The binder covered a largely helical surface of a bacterial XRE family transcriptional regulator. One stretch of this surface mixed acidic side chains and glutamines with leucines, and another, near the C-terminus, was mostly hydrophobic. All structures and outcomes here were computed, and none was confirmed by experiment.

Target sequence: MSDGSEVPRGTGNVFADLGDANADAKQLKAQLAVEIIATLDRQSLSVREAAELAHVDPADIQRIRKADLSRFTVDRLLHILAAAA

Starting minibinder, 77 residues: EDIIFNFPNDMSEEEMKKQIKKQAKRLVEVIKKSNEKPEEIILKIYKKFKNEPEEQKKRFLYLLAIAMKLLKEEKLQ

The predicted pose of the binder on its target:
């Protein structure tokens, strides 16, 4: 009987943990998108020029302008911001 | 560790850029010494600063961007 007492500890609130991380990541992505666009606008870059500077497709610049961020990681948006600055 | 994200508002833009780069290099060292993934560290720091004024959050975003660029460049060495 003692050998069967290994109850998994995975009964914590996984959804709350994942929800917190996802919400913070979504907020960070949104803030990165705003700053990327502000940075590009200060430089008066066309969509094609911005895409070349950041080494992305022009469609990615348009997605960022529309806040269509589900395809982007935080890491990807940070690299775009670094290239734009 | 002691990454400084709140900079005085009266600092010149050139000095501000210099300090952001300095703190970004410190963040790179923190990331390299940690067992955590870089994005996990970034989100932990973001949680601490997400309620700061917009200007400070903007500076934090640039600091993160520079840190990730530096980290990537070191991997390519």

Helix 2 of the binder laid Y46 against target D24, Q27, L28 and Q31. Helix 3 set Y62 beside target E35, and A65 against target L78, L81 and A82. Each mutant was made from the baseline, the best design up to that point, and compared with it. The starting design was the first baseline.

## Mutant 1: positions 46 and 54

With Y46->I and E54->D introduced, predicted binding weakened sharply. Binder Y46 had rested on the target from D24 to Q31 and hydrogen-bonded to Q31, which binder E54 only grazed. The mutant could not be placed reliably, so its contacts were unknown. Loss of the broad aromatic ring was a plausible cause, though the edits were not separated.

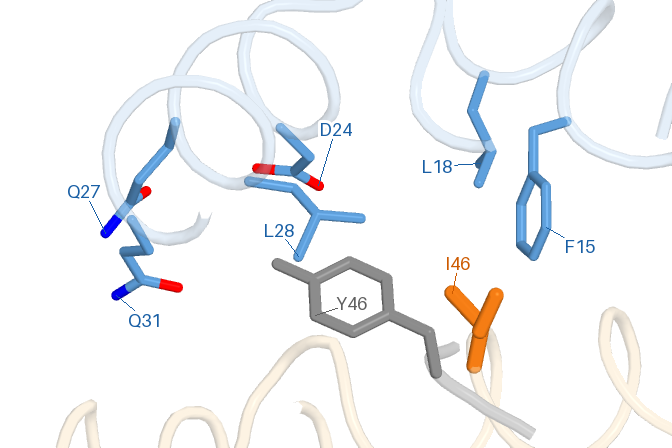
Y46->I beside target D24, Q27, L28 and Q31, with the old side chain gray, the new one orange and target residues blue. Each close-up shows one of several predicted models, with close polar atoms joined by dashes; the text follows the consensus of the predictions, so the two can differ.

## Mutant 2: positions 54 and 58

E54->Y with K58->N was expected to weaken binding. On helix 3, N58 kept the lysine's contact with target E35 and added a hydrogen bond, while position 54 traded a faint touch on target Q31 for one on E35. These contacts did not explain the decline, although removing a positive charge near E35 may have contributed.

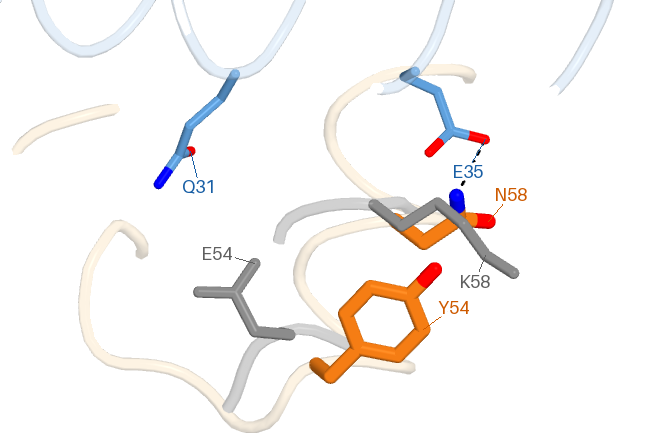
K58->N and E54->Y with target Q31 and E35.

## Mutant 3: positions 39 and 46

Against the baseline, E39->M with Y46->D lost on predicted binding. Binder M39 kept contact with target V74 and reached D75, but D46 only skimmed target D24, L28 and Q31. A short, charged aspartate probably could not replace a ring that had covered a leucine and the neighbouring side chains.

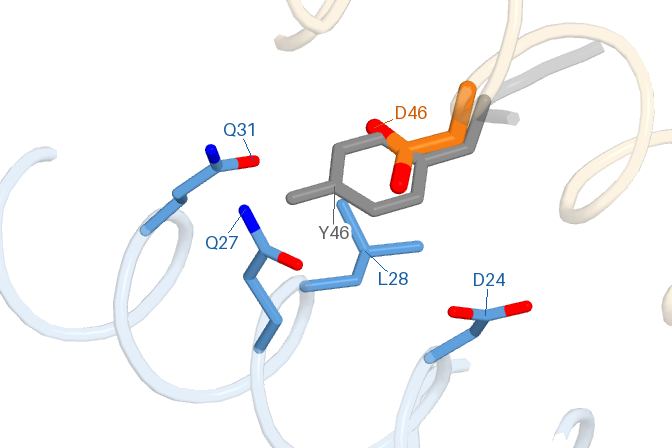
Y46->D with target D24, Q27, L28 and Q31.

## Mutant 4: positions 62 and 65

The computed effect of Y62->I and A65->S was reduced target engagement. Binder Y62 had hydrogen-bonded to target E35, T39 and R42, whereas I62 merely brushed E35. S65 kept target L81 but lost L78 and A82, suggesting that a hydroxyl suited this nonpolar patch poorly. Elsewhere, binder E54 gained a hydrogen bond to target Q31, and binder K72 left target H79.

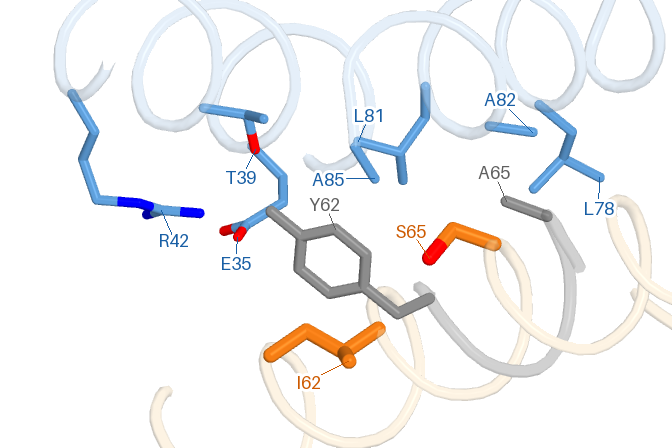
Y62->I and A65->S with target E35, T39, R42, L78, L81 and A82.

## Mutant 5: positions 46, 50 and 65

The mutant carrying Y46->E, K50->L and A65->S showed greatly reduced binding in the prediction, with no dependable placement on the target. It removed the binder's ring at 46 and the loop lysine that had formed a salt bridge with target D24, and it made position 65 polar. Any of these could have mattered.

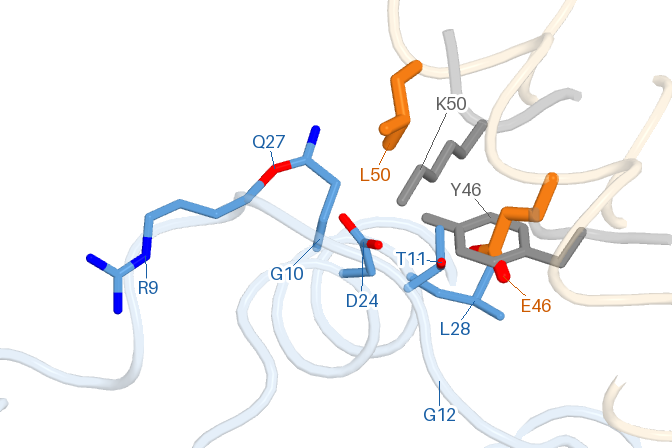
Y46->E and K50->L with target D24, Q27 and L28.

## Mutant 6: positions 62, 68 and 71

With Y62->I, M68->Q and L71->K made, binding was predicted to suffer. Binder I62 held none of the tyrosine's contacts, and Q68 gave up the methionine's hydrophobic contact with target L78 for light touches on D75 and H79. Either loss could have been responsible, while position 71 made no lasting contact in either form. Binder L43 gained target L28, and Y46 slipped off target D24.

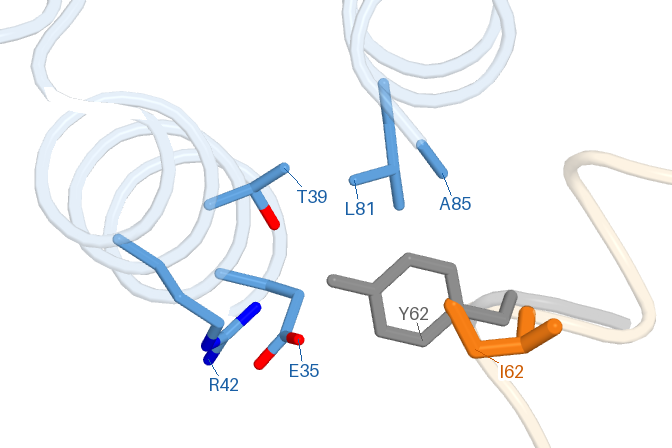
Y62->I with target E35, T39, R42, L81 and A85.

## Mutant 7: positions 58 and 61

Introducing K58->H and L61->W weakened modelled binding severely. Binder H58 added a hydrogen bond to target E35, and W61 spread beyond target Q31 and L32 to L28 and E35. However, binder Y62 lost its hold on E35, hydrogen bond included, and Y46 lost target D24. The bulky tryptophan may have displaced contacts worth more than those it made.

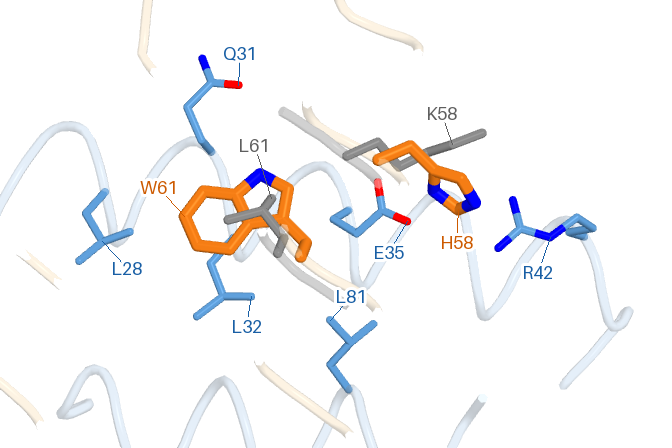
L61->W and K58->H with target L28, Q31, L32 and E35.

## Mutant 8: positions 39 and 47

E39->F with K47->R was expected to weaken binding greatly. Binder F39 lay against target V74 as the glutamate had, R47 added a salt bridge to its contact with target D24, and L61 reached target E35. Nothing in these contacts accounted for so large a drop.

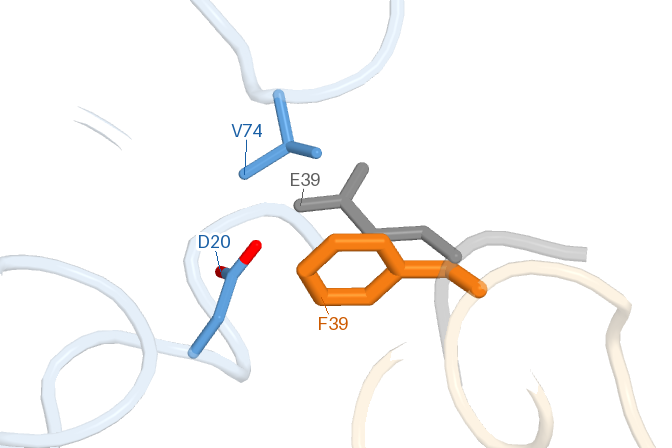
E39->F with target D20 and V74.

## Mutant 9: positions 62, 64 and 68

Y62->L, L64->Y and M68->I together fell behind the baseline in predicted binding. Binder L62 had no hydrogen bonds to the target and only grazed L81 and A85. Y64 stayed on target L78, which I68 hardly reached. Binder I42 gained target L28 and L78, but Y46 lost target D24 and its hydrogen bond to Q31, and binder E39 came near the like-charged target D75. The added hydrophobic contact apparently did not repay these costs.

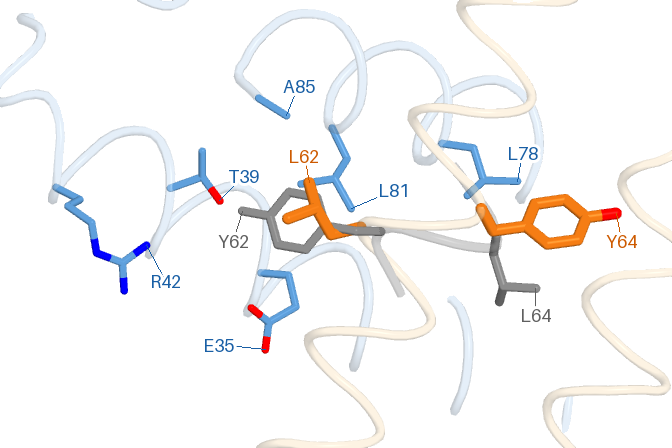
Y62->L and L64->Y with target E35, T39, R42, L78, L81 and A85.

## Mutant 10: positions 39, 64 and 65

The modelled effect of E39->K, L64->R and A65->S was a steep fall in target engagement, and no trustworthy complex emerged. In the baseline, these binder positions had met target V74, L78, L81 and A82. Arginine and serine probably fitted that hydrophobic patch badly, since burying charged or polar groups without partners is costly.

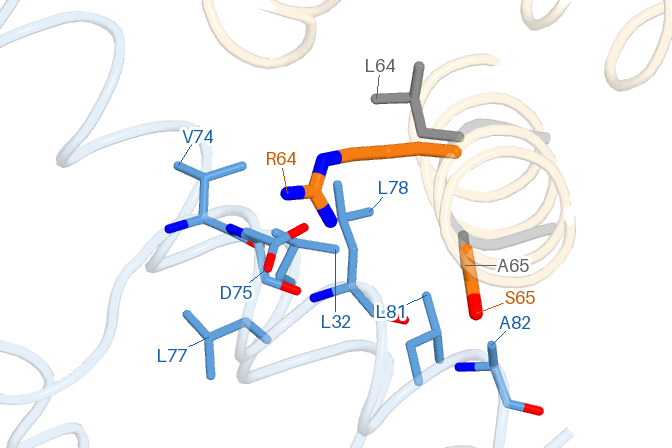
L64->R and A65->S, laid onto the baseline's pose, with target V74, L78, L81 and A82.

## Mutant 11: positions 50, 61 and 65

The mutant with K50->L, L61->F and A65->M showed far weaker computed binding, and its position on the target was uncertain. Leucine could not keep binder K50's salt bridge to target D24. The larger side chains on helix 3 may also have crowded the surface formed by target L32, L78 and L81.

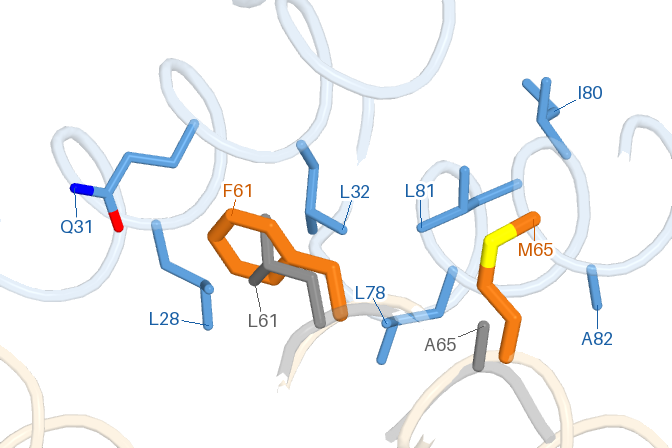
L61->F and A65->M, laid onto the baseline's pose, with target Q31, L32, L78, L81 and A82.

## Mutant 12: positions 42, 46 and 65

Once I42->L, Y46->T and A65->F were made, predicted binding was badly compromised, with no reliable arrangement to inspect. Binder I42 had only brushed target L28 and L78, and its edit was conservative. The likelier causes were losing the ring at 46 and putting one where the small A65 had nestled against the target.

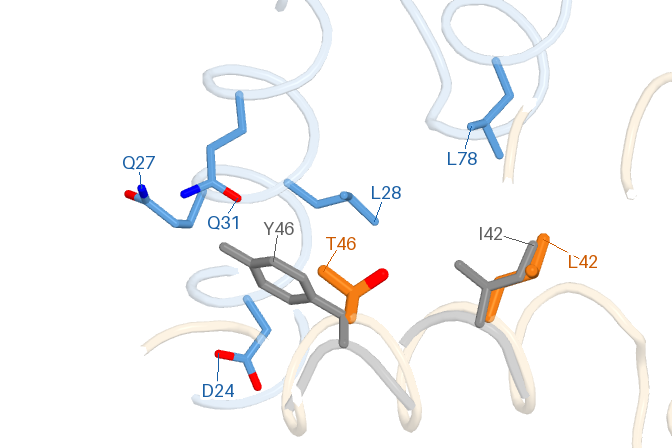
Y46->T and I42->L, laid onto the baseline's pose, with target D24, Q27, L28, Q31 and L78.

## Mutant 13: positions 57 and 59

When K57->R and R59->P were introduced, predicted binding improved. Binder R57 touched target Q31 as lightly as the lysine had, and position 59 had no stable contact before or after, so the contacts left the gain unexplained. Proline restricts the backbone and may have altered how helix 3 sat. Both edits were carried into the new baseline.

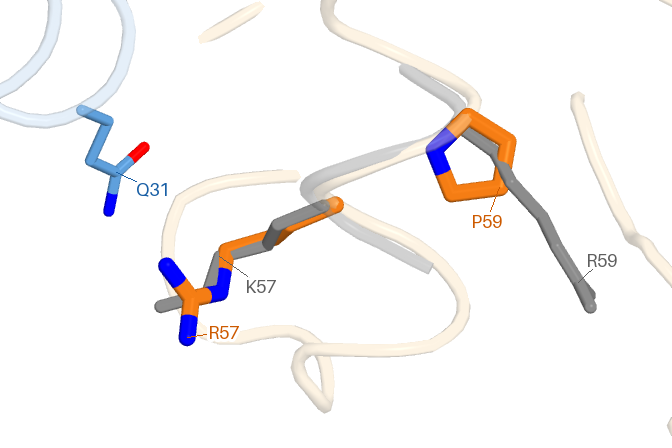
K57->R and R59->P with target Q31.

## Mutant 14: positions 47, 60 and 62

K47->S, F60->L and Y62->H were together expected to improve binding. Binder S47 hydrogen-bonded to target D24, which K47 had only skimmed in this baseline. H62 gave up target T39, R42 and A85 but kept L81 and the hydrogen bond to E35, which isoleucine and leucine could not supply. Position 60 stayed out of the interface. Binder I42 also settled onto target L78, and Y46 gained a hydrogen bond to target Q27. No single edit could be credited, and all three joined the baseline.

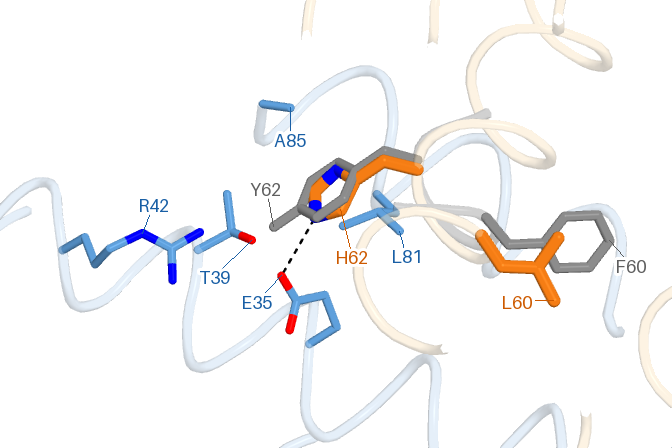
Y62->H and F60->L with target E35, T39, R42, L81 and A85.

## Mutant 15: positions 46 and 64

Against that baseline, Y46->V with L64->F lost on modelled binding. Binder V46 kept only target L28, giving up Q27 and Q31. F64 sat more firmly on target L78 and L43 gained target D24 and L28, but binder I42 left L78 and S47 lost its hydrogen bond to D24. The gains seemed unable to replace the ring at 46.

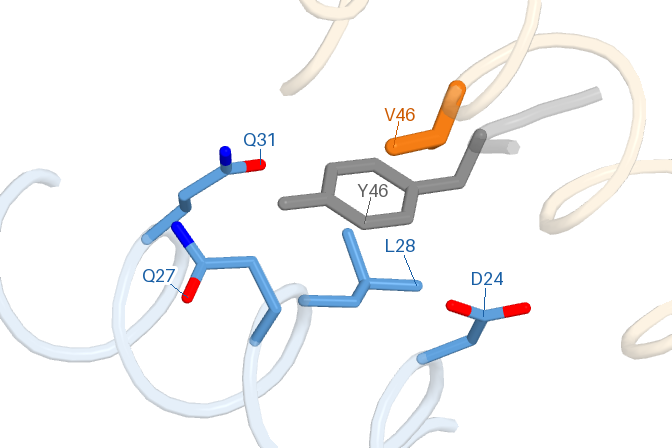
Y46->V with target D24, Q27, L28 and Q31.

## Mutant 16: positions 46 and 58

With Y46->F and K58->R, computed target engagement was comparable to the baseline's. Binder F46 still covered target Q27, L28 and Q31 without the tyrosine's hydrogen bonds, and R58 added a salt bridge to target E35. Binder I42 and K72 lost target L78 and H79, respectively. The ring appeared to matter more than its hydroxyl, though the salt bridge may have masked a cost. Neither edit was kept.

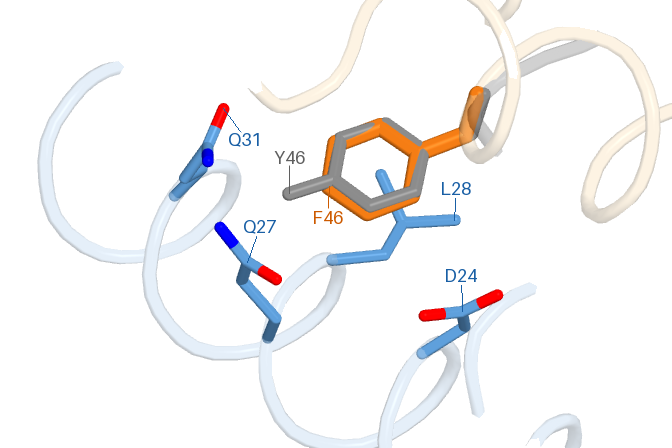
Y46->F with target D24, Q27, L28 and Q31.

## Mutant 17: positions 39 and 47

Making E39->K and S47->N was predicted to impair binding. Binder K39 lost the glutamate's faint contact with target D75, and N47 leaned on target D24 without the serine's hydrogen bond. That missing bond was one possible cause. The baseline stood.

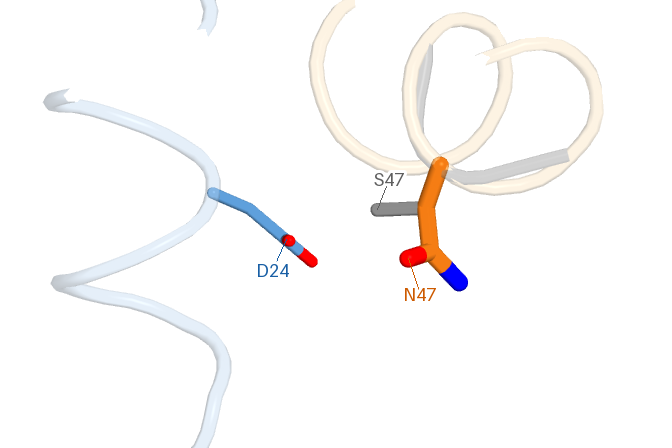
S47->N with target D24.

## The final design

The best design was mutant 14, whose predicted binding was far better than the starting design's. It carried K47->S, K57->R, R59->P, F60->L and Y62->H.

Final sequence: EDIIFNFPNDMSEEEMKKQIKKQAKRLVEVIKKSNEKPEEIILKIYSKFKNEPEEQRKPLLHLLAIAMKLLKEEKLQ

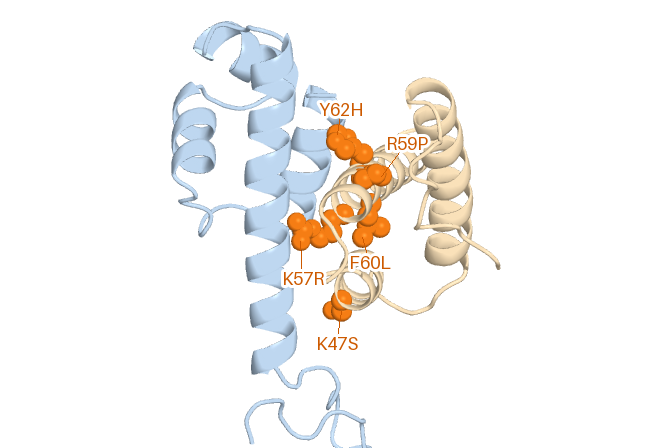
The whole final complex, with the target pale blue, the binder pale orange and the side chains that differ from the start as orange spheres.

## What the target wanted from a binder

Every mutant combined edits, so preferences at single positions remained inferences. Most consistently, the predictions favored an aromatic ring at binder position 46, across target Q27, L28 and Q31. Tyrosine and phenylalanine served, while every mutant with a non-aromatic residue there fell behind. At binder 62 they favored histidine or tyrosine, able to hydrogen-bond to target E35, with lysine or arginine nearby at 58. Target D24 was best met by a serine hydrogen bond from binder 47 and a lysine salt bridge from 50.

Toward target L32, L78, L81 and A82, the predictions favored nonpolar side chains of modest size: binder I42, L61, L64, M68 and the small A65. Mutants that added bulk or polarity here fared worse, as did all that replaced binder E39, though the contacts gave no clear reason for the latter. Both improvements included an edit outside the direct interface, at 59 or 60. The changes to avoid, on these predictions, were removing the ring at 46, making 62 aliphatic, and enlarging 61 or 65.